User: The target is a GIY-YIG domain-containing protein from the Parcubacteria group.

Target sequence: MIYYVYVLKSERDGKRYIGITKNVNVRLKDHNRGKVRSTYKRQPLKLLYQEEYATTGEAKNRERYLKSGAGREWLDRRSIK

Starting antibody Fv, numbered sequentially along each chain: VH: QVQLLESGAELARPGASVKLSCKASGYTSDDYLMQWVRQRPGQGLEWIGAIFPDDPDGRYSQKFKGKATLTADTSSSTASMQLSSLASEDSAVYYCARYDEEGRYWGQGTSVTVSS VL: DIQMTQSPSSLSASLGGKVTITCKANQDIDDDLAWYQHKPGKGPRLLIYYANLLQSGISSRFSGSGSGRDYSFSISNLEPEDAATYYCLQEFKEPYTFGGGTKLEIK

The two are predicted to dock like this:
């Protein structure tokens, strides 16, 4: 089973969103159809970046890192914004 | 596995109000949407509305504006629907549903009977 | 509101056979269509979402296809447990709307 950590950009507020899913294309549609609490007021959203992981635990650890101050700097240095 | 348990059957008089509840267990995400659907005797499924947890603003089908009021509370994992000013056409089975990143889950249904 | 026209309203089929049910929307719903199985006394059960994606834990005997306004749902190798009412649901635009349902009997 493959788990994705993905990064979106809100075109409404210019800020990122980071999440986990098994299907990025489907989940992006959920975001842009107002089905996700964290982003339904922030549409439209576009995909900036994603990574694959073999386990939920690895994906959650990476999500936590990317949501941290260090993770924000990691994304900024790579122009994932 | 997410499981949704709906409250028990309701028998009410015309003009009364009832509050139906839907409690989730076994889920892994707080980022979900709760939805409500009904089925009147001999009819198909009808969408009533939806609400995000801890959001005061429910979204409703026009038919149910003023009839249904939705709430959802993350801390108790419970969604509720209050049906007001009950009439005989409100007799139905009411289903709750939870949509999150892992899928869509449904309760077993709550029967509401409005009789004079 | 988006109207969903589901057909047929009922059908009867033999064990091991195949059935196909259709739903037509009155406007483009961009594949945001689900198919549900509903049995008396139980909650609806999701089979197919986003037109053609099989829900986890659902048999591959169930399938969906279509795009735009026109969608189809099929059950192959019919089993006795497939006797139920089936509904399409569009979730493209609120209020979400169901098709009228198709009652399937297995003879």
């Amino acid at each position: 089973m493959i788990y994705y950590v993905y990064v979106l950009k809100s075109e409404r507020d210019g800020k990122r969103y980071i999440g986990i899913t098994k299907n990025v294309n489907v989940r992006l549609k959920d975001h842009n159809r107002g089905k996700v609490r964290s982003t339904y007021k922030r549409q439209p959203l576009k995909l900036l970046y994603q990574e694959e992981y073999a386990t939920t635990g690895e994906a959650k650890n990476r999500e936590r890192y990317l949501k941290s101050g260090a993770g924000r700097e990691w994304l900024d240095r790579r122009s994932i914004k | 596995q997410v499981q949704l348990l709906e409250s028990g059957a309701e028998l009410a008089r015309p003009g009364a109000s009832v509050k139906l509840s839907c409690k989730a267990s076994g889920y892994t995400s707080d980022d979900y949407l709760m939805q409500w659907v009904r089925q009147r005797p001999g009819q198909g499924l009808e969408w009533i509305g939806a609400i995000f947890p801890d959001d005061p603003d429910g979204r409703y089908s026009q038919k149910f504006k003023g009839k249904a009021t939705l709430t959802a509370d993350t801390s108790s994992s419970t969604a509720s629907m209050q049906l007001s000013s009950l009439a005989s056409e409100d007799s139905a089975v009411y289903y709750c549903a939870r949509y999150d990143e892992e899928g869509r889950y449904w309760g077993q249904g709550t029967s509401v009977t409005v009789s004079s | 509101d988006i109207q969903m026209t589901q057909s047929p309203s009922s059908l009867s089929a033999s064990l091991g056979g195949k059935v196909t049910i259709t739903c037509k929307a009155n406007q483009d719903i961009d594949d945001d269509l689900a198919w549900y199985q509903h049995k008396p006394g139980k909650g609806p059960r999701l089979l197919i979402y986003y037109a053609n994606l099989l829900q986890s834990g659902i048999s591959s005997r169930f399938s969906g296809s279509g795009s735009g306004r026109d969608y189809s749902f099929s059950i192959s190798n019919l089993e006795p447990e497939d006797a139920a009412t089936y509904y399409c649901l569009q979730e493209f635009k609120e209020p979400y709307t169901f098709g009228g349902g198709t009652k399937l009997e297995i003879k």

Advisor: All structures here, and all verdicts on whether binding rises, falls or holds, are computed rather than measured.

User: Does heavy-chain Asp54Glu make the antibody less sticky toward the target?

Advisor: No, it is predicted to be equally sticky. Asp54 in CDR-H2 only grazes target Arg37, and the longer glutamate keeps the charge but finds no lasting partner. The starting sequence remains the working design.

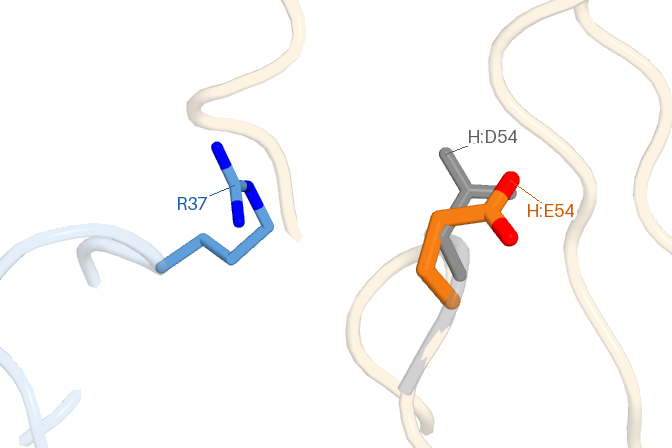
Heavy-chain Asp54Glu near target Arg37, with the old side chain in gray, the new one in orange and the target in blue. Only one of the repeated predictions is pictured each time, with dashes for its possible hydrogen bonds; the description keeps to bonds found in a majority of the models.

User: Is binding better after heavy-chain Asp55Ser, or not?

Advisor: Not better; the prediction is unchanged. Asp55, also in CDR-H2, hydrogen-bonds to target Tyr40, and the shorter, neutral serine gives that up. The bond appears dispensable, though the working design keeps Asp55.

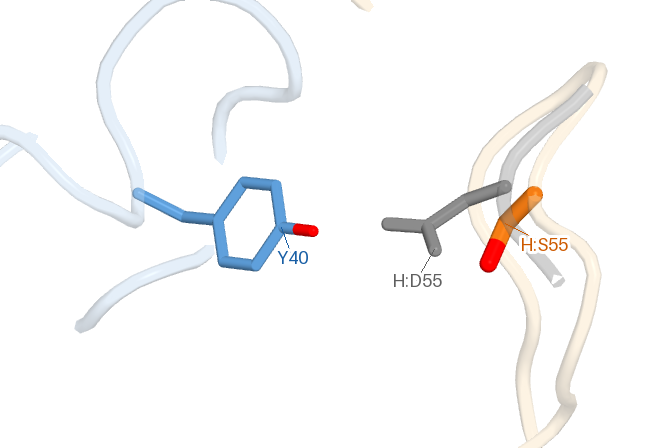
Heavy-chain Asp55Ser with target Tyr40.

User: Is binding enhanced by heavy-chain Asp31Gln?

Advisor: No, it is essentially unaltered in the model. Asp31 in CDR-H1 hydrogen-bonds to the backbone of target Arg37 and to both the backbone and side chain of Ser38, whereas glutamine merely brushes Arg37. New contacts elsewhere, including a salt bridge from heavy-chain Asp57 to target Lys41, may offset the losses. Asp31 stays.

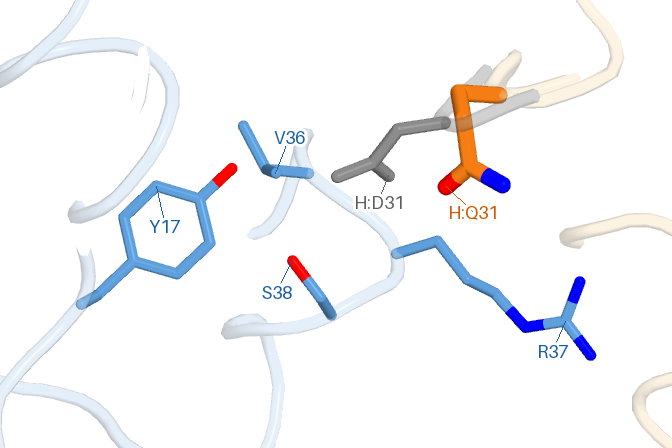
Heavy-chain Asp31Gln with target Tyr17, Val36, Arg37 and Ser38.

User: Which binds more tightly, the heavy-chain Asp100Glu variant or the working design?

Advisor: The variant is predicted to, and it becomes the working design. Asp100 in CDR-H3 hardly reaches target Arg27, and glutamate makes no stable contact itself. The gains lie elsewhere: heavy-chain Asp31 forms a salt bridge with target Arg27 and a backbone-to-backbone hydrogen bond with target Arg37, while heavy-chain Glu101 hydrogen-bonds to target Thr21.

Meanwhile, heavy-chain Pro53 stops resting against target Arg37, and heavy-chain Tyr99 loses its hydrogen bond to target Asp30. The benefit seems indirect, perhaps because the extra methylene changes how the loops settle.

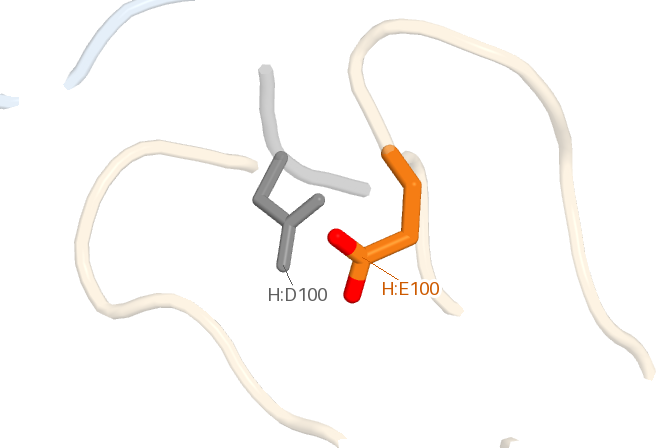
Heavy-chain Asp100Glu, with no target residue close enough to be drawn.

User: With light-chain Ala51Ser, does the antibody lose any stickiness?

Advisor: No, the expected binding is about the same. Neither residue engages the target from this CDR-L2 position, so the added hydroxyl has no partner across the interface. The substitution is set aside.

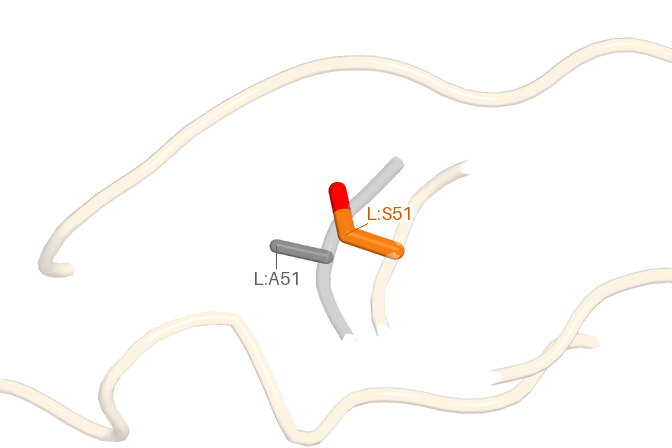
Light-chain Ala51Ser, with no target residue within drawing range.

User: Does binding improve after heavy-chain Leu33Phe, or not?

Advisor: It does, and the predicted gain is large. Both residues lie against target Lys35 from CDR-H1, but a flat aromatic ring probably suits the lysine better, supporting its long hydrocarbon stem and possibly attracting its charged tip.

Heavy-chain Tyr99 also regains its hydrogen bond to target Asp30, although heavy-chain Pro53 and Arg59 lose theirs to target Arg37 and Gly34, respectively. The working design now carries heavy-chain Leu33Phe + Asp100Glu.

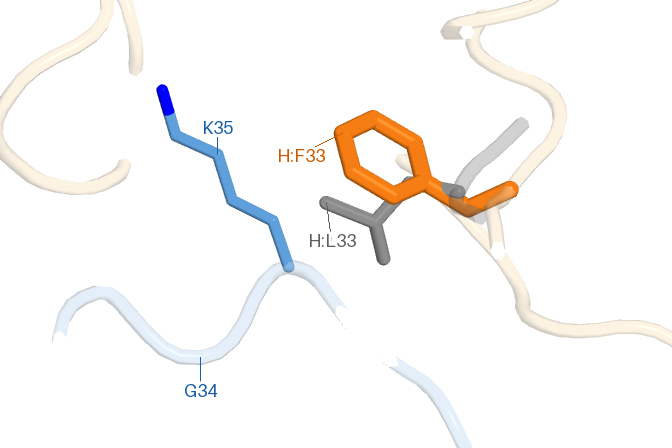
Heavy-chain Leu33Phe with target Gly34 and Lys35.

User: Does light-chain Phe92Tyr enhance binding?

Advisor: No, predicted binding is essentially unaltered. Either ring in CDR-L3 sits against target Arg33, and the hydroxyl adds no new interaction. The shared aromatic face seems sufficient for this contact, so Phe92 stays.

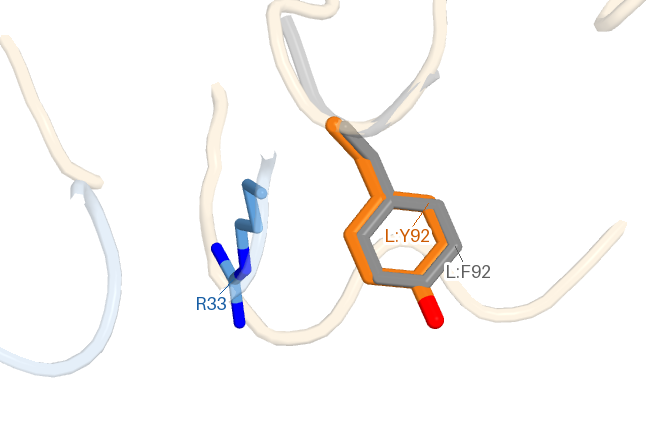
Light-chain Phe92Tyr with target Arg33.

User: Compare heavy-chain Glu102Asp with the working design: which holds the target more tightly?

Advisor: Neither; they look equivalent in the predictions. Glu102 in CDR-H3 forms a salt bridge with target Lys22, which the shorter aspartate does not maintain. Salt bridges exposed to water often contribute little, and that may apply here. Glu102 is retained.

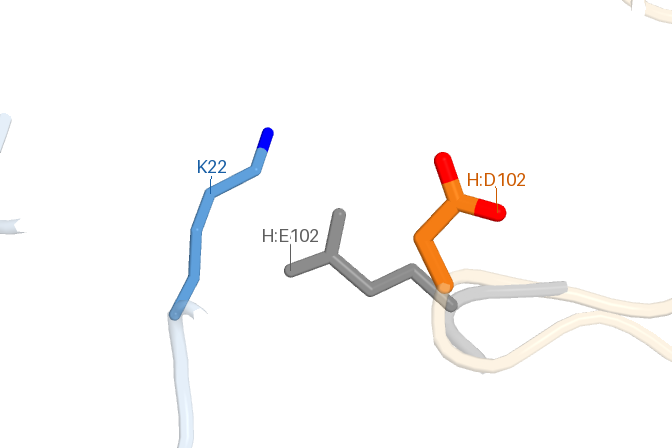
Heavy-chain Glu102Asp with target Lys22.

User: Is the light-chain Ile29Val variant less sticky?

Advisor: No, it is modelled as equally sticky. Both side chains in CDR-L1 have only marginal contact with target Arg33, so trimming a methyl group changes little at the interface. The working design keeps Ile29.

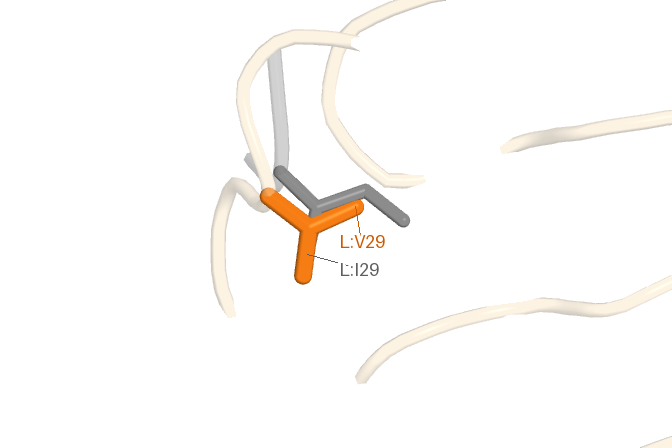
Light-chain Ile29Val, with no target residue near enough to show.

User: Is binding better with heavy-chain Ser29Phe, or not?

Advisor: It is predicted to be worse. Neither residue holds the target directly, but the neighbors in CDR-H1 suffer. Heavy-chain Asp31 loses its salt bridge to target Arg27 and its backbone bond to target Arg37, and heavy-chain Tyr32 loses its hydrogen bond to target Arg27.

The bulky ring may shift the loop. New salt bridges from heavy-chain Asp54 and Asp55 to target Arg37 and Lys41 apparently fail to compensate, so Ser29 stays.

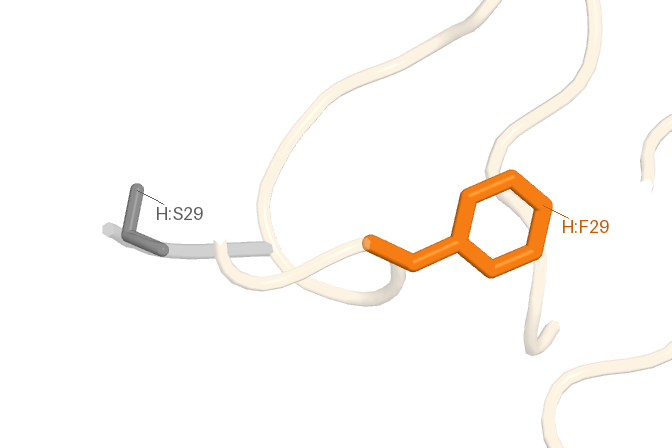
Heavy-chain Ser29Phe, with the old binder laid onto the new pose and no target residue close enough to be drawn.

User: Is binding enhanced by heavy-chain Tyr99Val?

Advisor: No, it is computed to be about the same. Tyr99 in CDR-H3 hydrogen-bonds to target Asp30 and Lys35 and leans on that lysine. Valine keeps none of this, while heavy-chain Glu101 comes to rest against target Arg27. The tyrosine seems less important than its contacts suggest, but it remains in the working design.

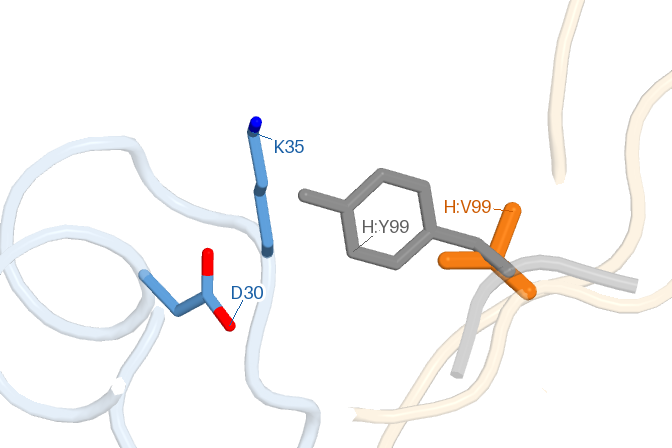
Heavy-chain Tyr99Val with target Asp30 and Lys35.

User: Between heavy-chain Asp30Tyr and the working design, which binds more tightly?

Advisor: Neither, according to the model. This CDR-H1 position hydrogen-bonds to target Arg37 through its backbone, which works with either side chain. Tyrosine also lays its ring against the arginine, perhaps making up for the lost negative charge, but brings no net gain. Heavy-chain Asp30 stays.

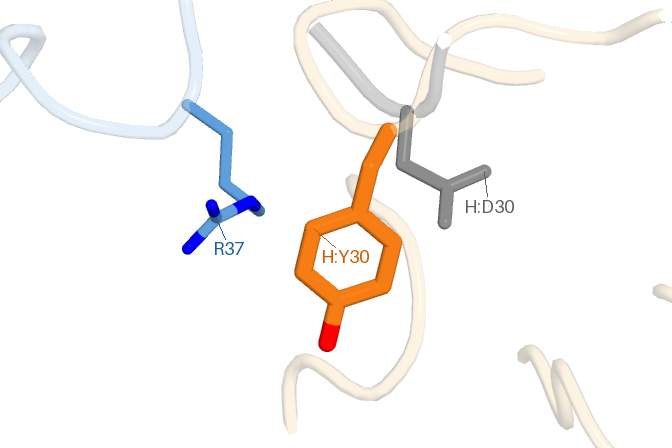
Heavy-chain Asp30Tyr with target Arg37.

User: Does heavy-chain Tyr32Lys leave the antibody less sticky?

Advisor: Yes, it is predicted to be less sticky. Tyr32 in CDR-H1 nestles among target Arg27, Asp30, Lys35 and Val36, hydrogen-bonding to Arg27 and Asp30. Lysine forms a salt bridge with target Asp30, but gives up the ring's close fit and puts a positive charge beside target Arg27. Lost packing and repulsion probably outweigh the new pairing, so Tyr32 is kept.

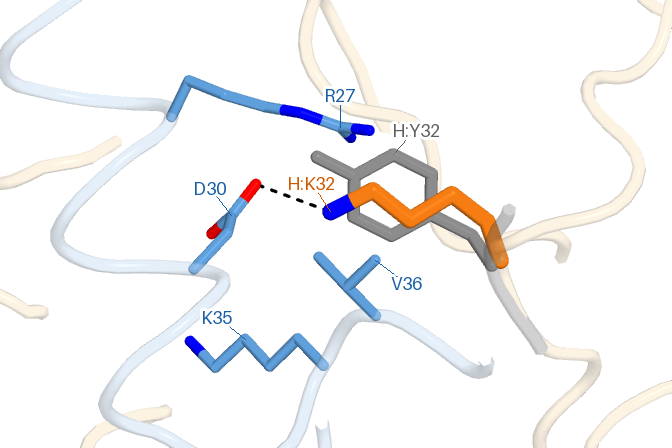
Heavy-chain Tyr32Lys with target Arg27, Asp30, Lys35 and Val36.

User: Is binding any better after light-chain Tyr96Phe?

Advisor: No, the prediction is unchanged. Both rings in CDR-L3 only skim target Lys35, and removing the hydroxyl breaks no bond to the target. The substitution is not carried forward.

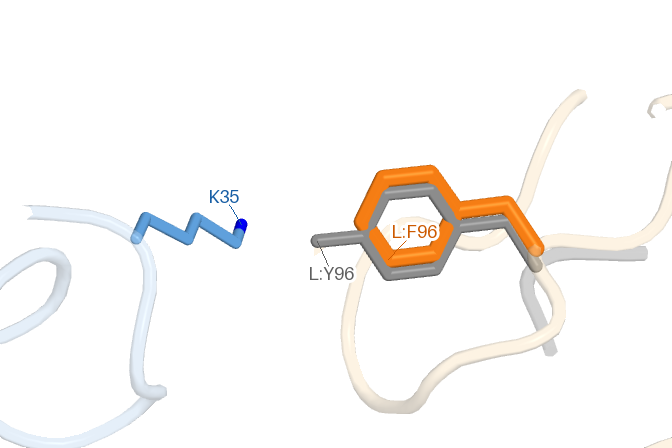
Light-chain Tyr96Phe with target Lys35.

User: Does heavy-chain Tyr99Pro enhance binding?

Advisor: No, predicted binding is greatly diminished. Proline still touches target Lys35 but lacks the tyrosine's hydrogen bonds to that residue and to target Asp30. Valine loses them too without a penalty, so the likelier cause is proline's rigid backbone and missing amide hydrogen, which could distort CDR-H3.

Consistent with a rearrangement, heavy-chain Arg104 now pairs with target Asp30, and heavy-chain Asp30 loses its backbone bond to target Arg37. Tyr99 stays.

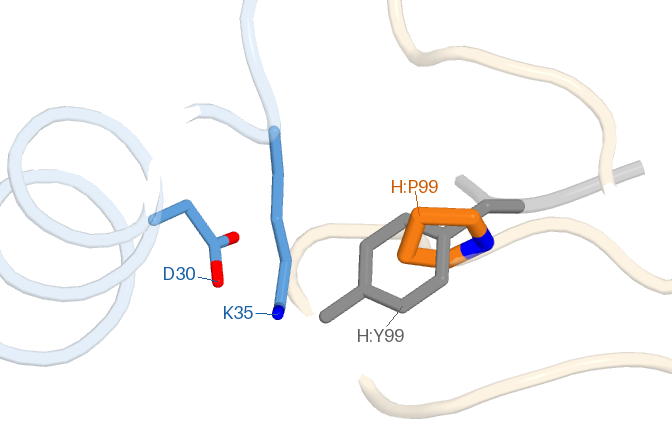
Heavy-chain Tyr99Pro with target Asp30 and Lys35.

User: Which binds more tightly, heavy-chain Phe52Trp or the working design?

Advisor: Neither; they are predicted to be equivalent. From CDR-H2, both rings cover target Lys35, Val36, Arg37 and Tyr40. The larger indole fits but reaches no new partner, and heavy-chain Asp30 and Asp55 lose their hydrogen bonds to target Arg37 and Tyr40. Phe52 is retained.

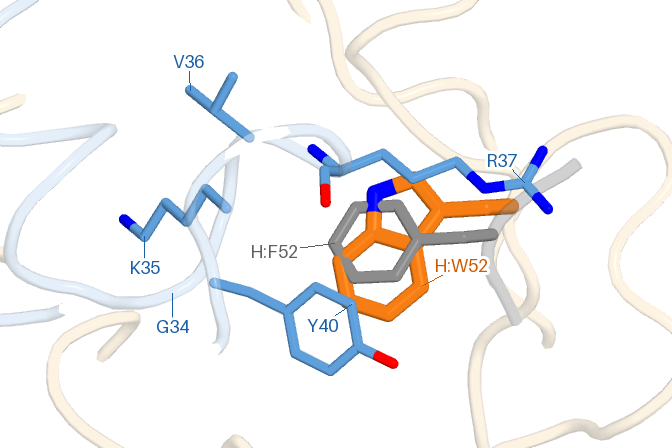
Heavy-chain Phe52Trp with target Gly34, Lys35, Val36, Arg37 and Tyr40.

User: Which design comes out best overall?

Advisor: The one carrying heavy-chain Leu33Phe + Asp100Glu. It is predicted to bind far better than the starting antibody, with a confidently modelled interface.

Final sequence: VH: QVQLLESGAELARPGASVKLSCKASGYTSDDYFMQWVRQRPGQGLEWIGAIFPDDPDGRYSQKFKGKATLTADTSSSTASMQLSSLASEDSAVYYCARYEEEGRYWGQGTSVTVSS VL: DIQMTQSPSSLSASLGGKVTITCKANQDIDDDLAWYQHKPGKGPRLLIYYANLLQSGISSRFSGSGSGRDYSFSISNLEPEDAATYYCLQEFKEPYTFGGGTKLEIK

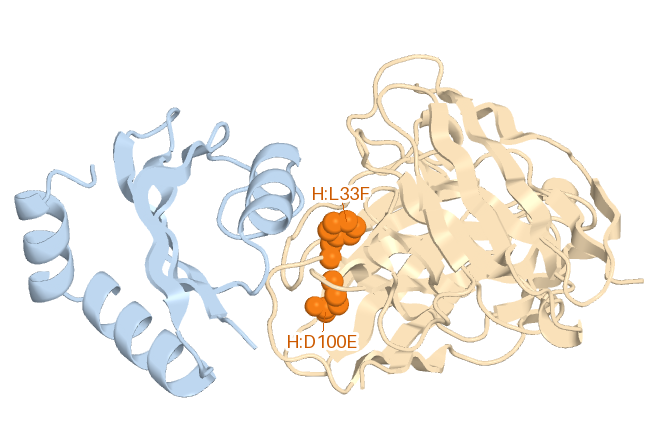
The whole final complex, with the target in pale blue, the antibody in pale orange and the side chains that differ from the start as orange spheres.

User: What does this target want from a binder?

Advisor: The predictions favor aromatic rings and acidic side chains facing a largely positive surface, formed by the target's helix from Val26 to Arg33 and the loop after it. Target Lys35 is central, flanked by heavy-chain Tyr32, Phe33 and Phe52. Position 32 suits tyrosine, which both packs and hydrogen-bonds, position 33 strongly prefers phenylalanine to leucine, and position 52 accepts phenylalanine or tryptophan.

Light-chain Asp30 and Asp32 pair with target Arg33, and Asp32 also reaches target Lys35. Phenylalanine or tyrosine at light-chain 92 rests on that arginine, while light-chain Tyr50 meets target Val26, Lys29 and Asp30. Those aspartates and Tyr50 are never varied, so their importance is inferred from contacts alone. Glutamate is favored at heavy-chain 100, apparently indirectly, whereas the side-chain bonds of heavy-chain Asp55, Tyr99 and Glu102 each look expendable.

The predictions argue against a positive charge replacing the ring at heavy-chain 32, a bulky ring at heavy-chain 29 and, most strongly, proline at heavy-chain 99.